Minibinder design against 5-formyltetrahydrofolate cyclo-ligase

The target is 5-formyltetrahydrofolate cyclo-ligase from the Microgenomates group.

Target sequence: MIKSDKSKLRKIFQKRRLLLTPAEIRQMNRNICKRILSLESISDKKIAACYLAINNEPDIKTVIDQLIKNKKTVAVCAFFKKLNEYKLVKLSNLENLKIGPYQIPQPSTLTLIDPKDIDLAFIPGLAFSEDGLRLGYGKGVYDRLLTNTKALKFGVCFDFQIIDNFSSESHDLRVDFIITERRIIKTQNI

Starting binder: HVLTVEEEEVRHASRVVKYFYQQGDPNTEEADRLRRELKEAAGKDPERFREVFEEYKRVVKSSD

All structures here are predicted, and each reported effect is computed from the modelled interface rather than measured.

Step 1. E8->Y + R15->W + Y19->V is predicted to weaken binding. In the starting design's first helix, E8 forms a salt bridge with target R26 and rests against target P22, Y19 lies on target L18, and R15 only grazes the target. Tyrosine cannot keep the charge pair, and valine has less reach than the ring it replaces. Either could matter, but the variant cannot be placed reliably on the target, and the starting design remains the incumbent.

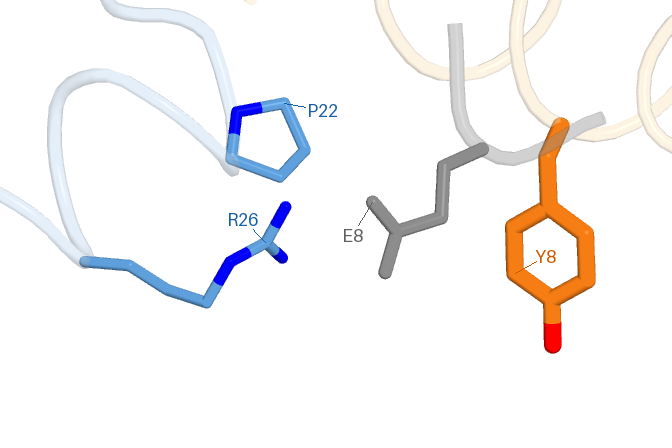
Binder E8->Y near target P22 and R26, overlaid on the earlier pose, with the old side chain gray, the new one orange and target residues blue. Each close-up shows one of several predicted models, with close polar atoms joined by dashes; the text follows the consensus of the predictions, so the two can differ.

Step 2. With V16->M + D64->Y, predicted affinity is lower. Binder V16 sits against target L18, and D64, at the binder's C-terminus, pairs with target K15. The swaps put a longer, more flexible side chain at the first site and remove the charge from the second. No dependable pose emerges to show which matters, and both are dropped.

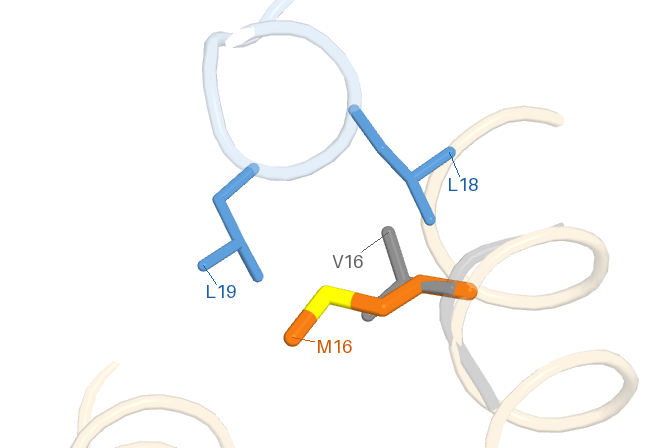
Binder V16->M beside target L18 and L19, overlaid on the earlier pose.

Step 3. E8->Q + R15->N + D64->A is expected to give a weaker binder. Glutamine has nearly the shape of glutamate but no charge, so this variant gives up the salt bridge to target R26 along with the one from binder D64 to target K15. Lost charge pairing is a plausible cause, though the docking is too uncertain to confirm it. The incumbent stays.

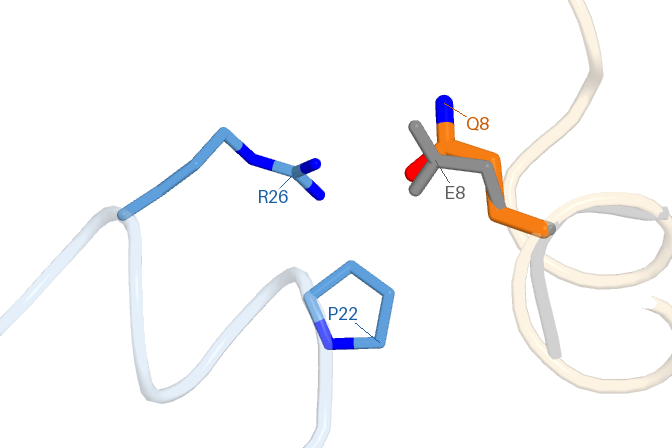
Binder E8->Q with target P22 and R26, overlaid on the earlier pose.

Step 4. Y19->R + K61->L is computed to be unfavorable. Binder Y19 covers target L18, while K61, in the third helix, leans on target L19. Leucine is a reasonable partner for another leucine, whereas arginine brings positive charge to a target stretch already rich in it. The arginine may be the liability, but the variant has no reliable pose, and the pair is set aside.

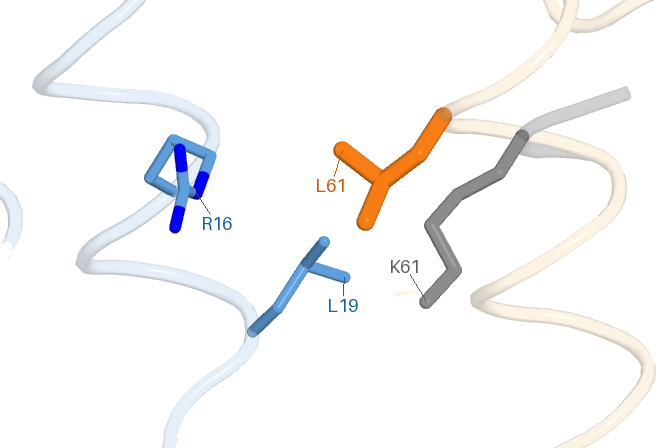
Binder K61->L near target R16 and L19.

Step 5. Predicted affinity falls with H12->W + K61->Y. Binder H12 hydrogen bonds to the backbone of target L18 and L20 and lies against target T21 and P22. Tryptophan retains a ring NH donor, while tyrosine puts a broad ring where binder K61 meets target L19. The model finds no convincing arrangement, so the cost cannot be assigned to either swap, and the incumbent is unchanged.

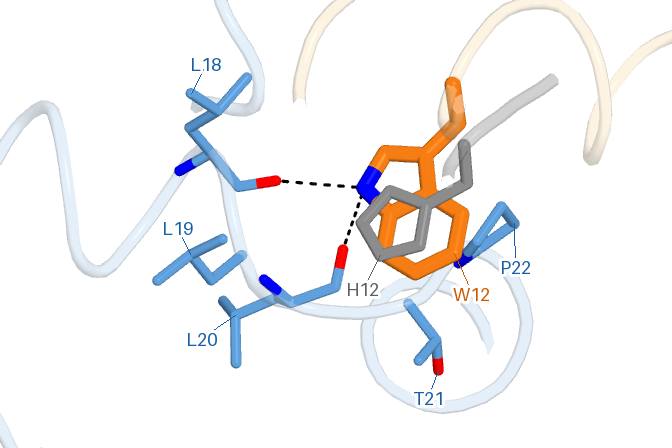
Binder H12->W beside target residues L18 through P22.

Step 6. Y19->F + F20->Y is predicted to bind more weakly. In effect, a hydroxyl moves from one binder ring to the next. Binder F20 lies against target K15 and L19, where a polar group might be awkward to bury, and Y19 contacts target L18. With the variant's placement uncertain, this remains a guess, and the original rings are kept.

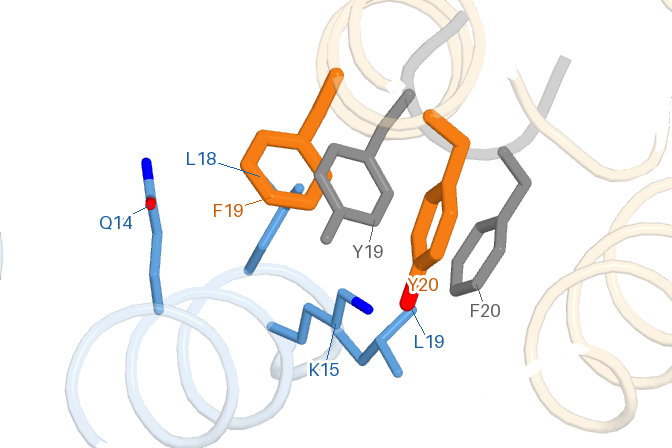
Binder Y19->F + F20->Y with target Q14, K15, L18 and L19.

Step 7. E8->V + H12->F lowers predicted affinity. Valine cannot form the salt bridge to target R26, and phenylalanine has no donor to replace the histidine's hydrogen bonds to the backbone of target L18 and L20. The site probably needs more than nonpolar contact, although no trustworthy pose is available to check. Neither swap is retained.

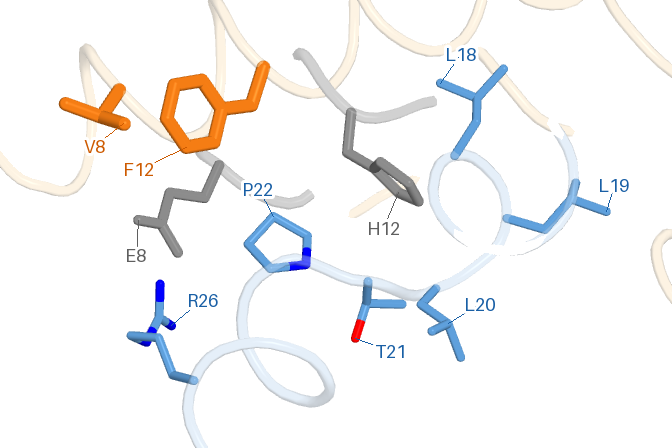
Binder E8->V + H12->F near target L18 through P22 and R26, overlaid on the earlier pose.

Step 8. E8->W + R15->Y is computed to be unfavorable. Two large rings enter the first helix, replacing the acid that pairs with target R26 and an arginine that merely brushes target L18 and P22. The variant does not dock convincingly. Every replacement of binder E8 so far belongs to a losing combination, which suggests, without isolating it, that the charge is useful. The incumbent holds.

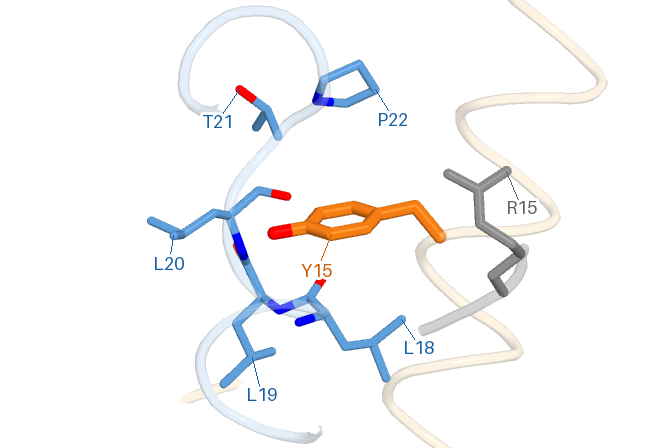
Binder R15->Y near target L18 through P22, overlaid on the earlier pose.

Step 9. K57->L + K61->I is expected to make a weaker binder. Both binder lysines lay their carbon chains against target L19, and K57 also hydrogen bonds to its backbone. The branched replacements are nonpolar enough for a leucine neighbor but cannot supply that bond. This may contribute, though the pose is unresolved, and the starting design continues as incumbent.

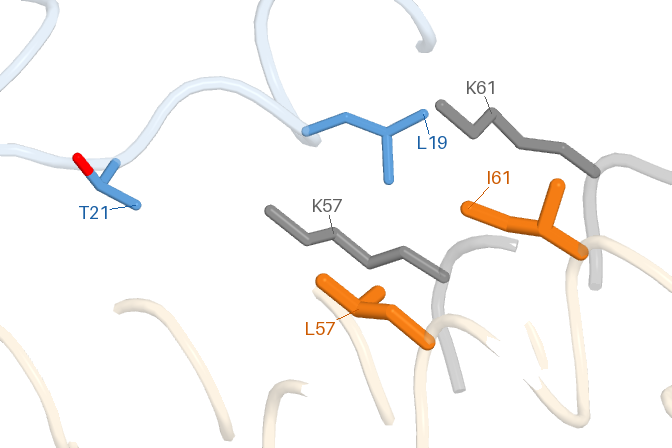
Binder K57->L + K61->I with target L19 and T21.

Step 10. V5->R + H12->W + A31->G is predicted to strengthen binding and becomes the incumbent. The pose shifts. Binder W12 preserves the histidine's backbone hydrogen bonds and its contact with target T21 and P22, so tryptophan is tolerated despite step 5. Binder R5 reaches target R26, which valine did not, though this brings like charges together. Position 31, in the second helix, stays off the interface. Elsewhere, binder E9 meets target P22, binder D25 forms a salt bridge with target K15, and binder F53 settles on target L19 as binder K61 leaves it. The gain may come from this reseating, and no single swap can claim it.

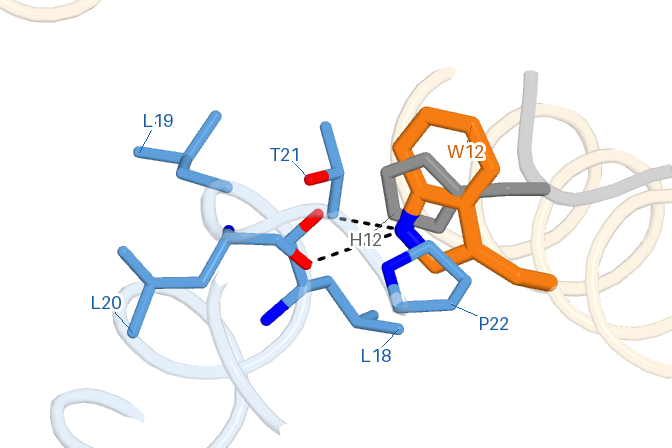
Binder H12->W alongside target L18, L19, L20, T21 and P22.

Step 11. Predicted affinity is much lower with R15->Y + E54->W. In the incumbent, binder R15 only skims target L18, and binder E54 makes little contact with target T21. Such marginal contacts do not explain so large a loss. The rings may crowd the edge of the interface, but the variant has no credible pose, and it is discarded.

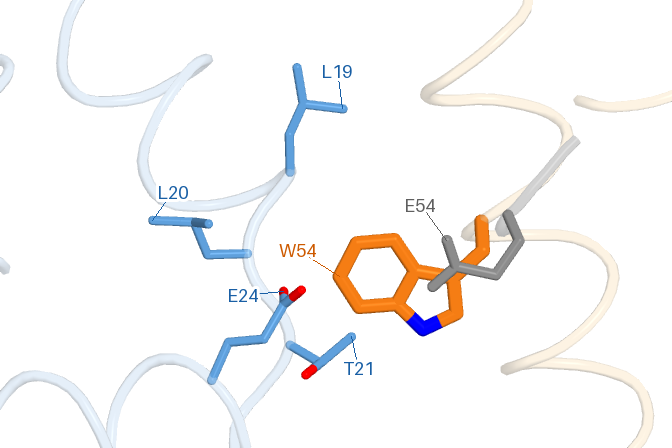
Binder E54->W near target L19, L20, T21 and E24, overlaid on the earlier pose.

Step 12. R5->W + V16->L + F53->V is predicted to weaken binding sharply. Binder F53 spans target L19 and T21, which the short valine is unlikely to manage. The other swaps enlarge binder V16, in light contact with target L18, and put a bulky ring next to target R26. Losing the phenylalanine is one reasonable explanation, but the complex is not modelled with confidence. The step 10 design stays.

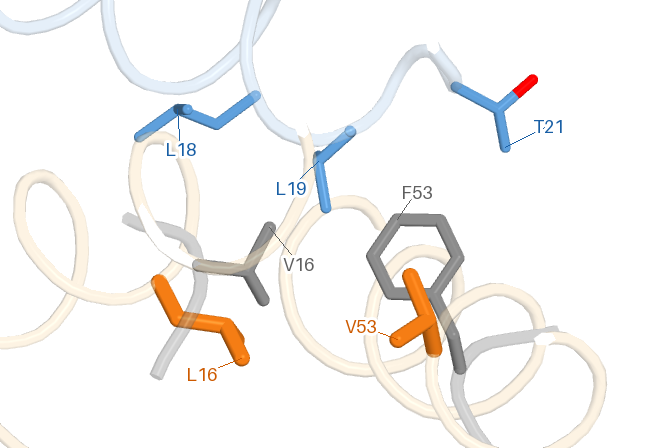
Binder V16->L + F53->V with target L18, L19 and T21, overlaid on the earlier pose.

Step 13. W12->Y + R50->M + K61->L is computed to be favorable, and all three swaps carry forward. Binder L61 lies against target R16 and L19, where the lysine had no steady contact, and its nonpolar side chain plausibly suits both the leucine and the arginine's carbon stem. Binder Y12 keeps the hydrogen bond to the backbone of target L18, though not L20, and still covers target T21 and P22. Binder M50 touches target T21 less than the arginine did. Binder E9 leaves target P22 to hydrogen bond with target T21 and the A23 backbone, while binder Y19 loses target K15 and binder F53 loses target L19. The success of L61 here points toward Y19->R as the problem in step 4, although the background differs.

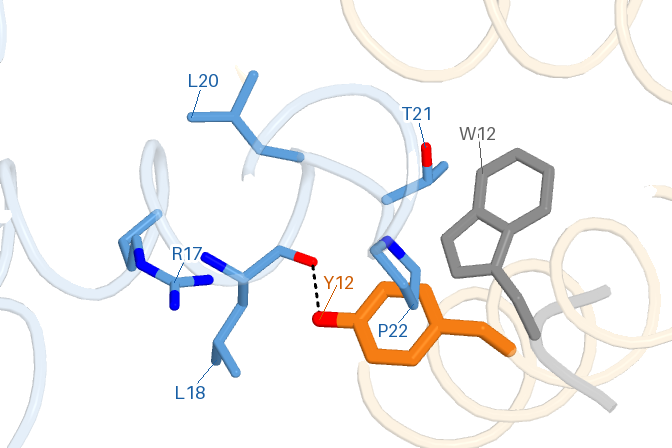
Binder W12->Y with target R17, L18, L20, T21 and P22, with the old binder overlaid on the new pose.

Step 14. V60->Y + L61->F is expected to give a far weaker binder. Binder V60 contacts target K15 and L19 and hydrogen bonds to K15 through its own backbone, while binder L61 covers target R16 and L19. Adjacent aromatic rings may be too bulky for this patch, in keeping with the tyrosine at 61 in step 5. No reliable pose is found, and the incumbent is retained.

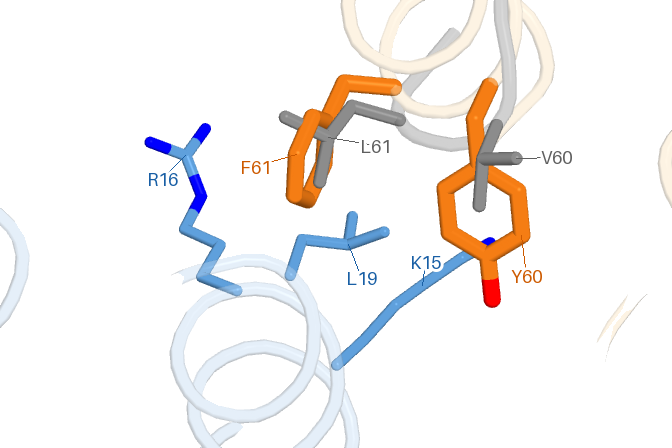
Binder V60->Y + L61->F near target K15, R16 and L19, overlaid on the earlier pose.

Step 15. With F49->A + D64->L, predicted affinity is higher, and this design takes over as incumbent. Binder D64, a salt-bridge partner at the start, by now only grazes target K15, and leucine makes fuller contact, probably along the lysine's carbon chain. Binder position 49 has no steady target contact before or after, so any effect there is likely indirect. Binder Y12 gains a hydrogen bond to target N56, and binder E8 and F53 rest against target P22 and T21, respectively. These changes apparently outweigh the lost hydrogen bonds from binder V60 and S63 to target K15 and the looser fit of binder E9 on target T21.

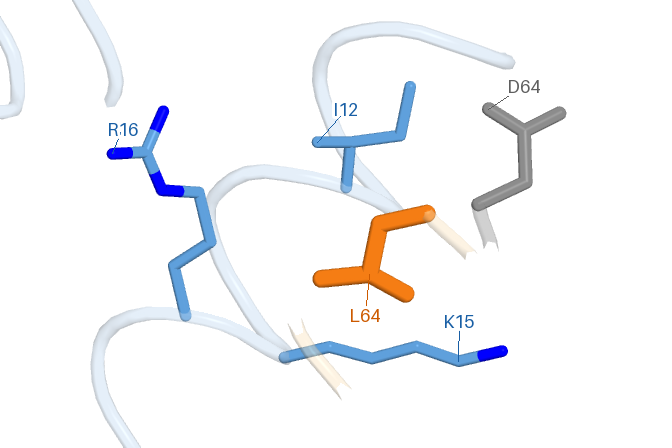
Binder D64->L beside target I12, K15 and R16.

Step 16. V16->S + L61->V is computed to be strongly unfavorable. Binder S16 adds a hydrogen bond to the backbone of target L18, but the shorter V61 scarcely reaches target R16 and L19. Binder E8 also loses target P22 and its salt bridge with R26, and binder Y12 loses its bond to target N56. New contacts from binder Y12, F20 and F53 to target L20, L18 and L19, respectively, do not compensate. The interface seems to loosen at both ends, and the swaps are rejected.

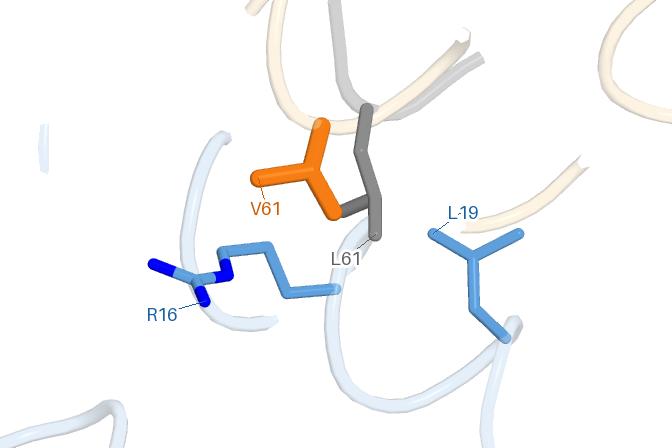
Binder L61->V with target R16 and L19.

Step 17. F53->Y + V60->I is predicted to strengthen binding, and both swaps are kept. Binder Y53 stays against target T21 and adds a hydrogen bond to the backbone of target L19, just as binder K57 gives up its own, so the hydroxyl appears to take over that role. Binder I60 holds the valine's contact with target L19 using a slightly larger side chain. Binder V16 and F20 also close onto target L18. The two swaps' contributions cannot be separated.

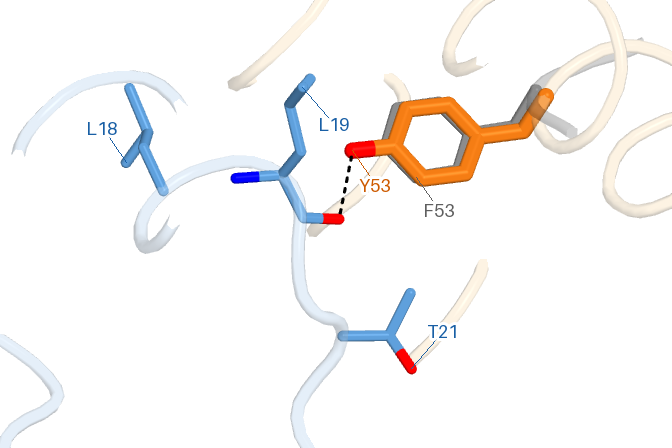
Binder F53->Y with target L18, L19 and T21.

The step 17 design is the best overall, with a confidently modelled interface and a predicted affinity far above that of the start.

Final binder: HVLTREEEEVRYASRVVKYFYQQGDPNTEEGDRLRRELKEAAGKDPERAMEVYEEYKRVILSSL

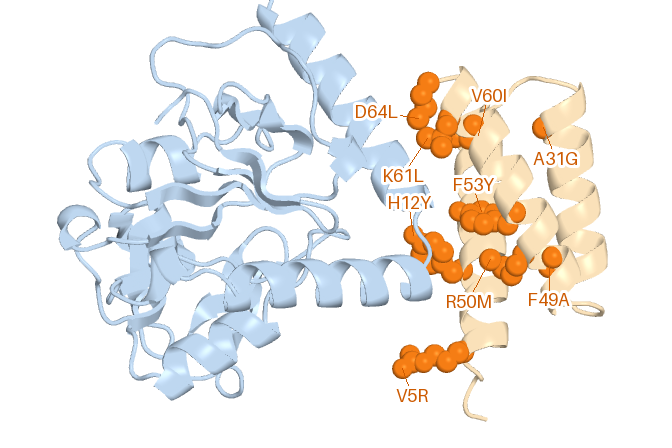
The whole final complex, with the target pale blue, the binder pale orange and side chains that differ from the start as orange spheres.

The predictions favor a binder that covers target L18 and L19 with nonpolar side chains and hydrogen bonds to the exposed backbone around them. Binder position 12 suits a ring with a donor: the final tyrosine bonds to the backbone of target L18 and L20 and to N56, while lying across T21 and P22. Binder Y53 offers similar chemistry to target L19 and T21. Binder V16, Y19 and F20 cover target L18, and medium-sized aliphatic residues, I60, L61 and L64, suit the patch formed by target K15, R16 and L19.

Around this core, the models favor complementary polar groups, pairing binder E8 with target R26, binder D25 with target K15, binder K57 with target E24, and binder E9 with target T21 and the A23 backbone. Like charges persist between binder R5 and target R26 and between binder E54 and target E24, so they appear tolerable, with no evidence that they help.

The predictions argue against removing the acid at binder position 8, losing the donor at 12, replacing V16 or Y19, shrinking 53 or 61, and adding aromatic bulk at 15, 54, 60 or 61. Because every swap is tested in combination, these preferences are inferences about the individual positions.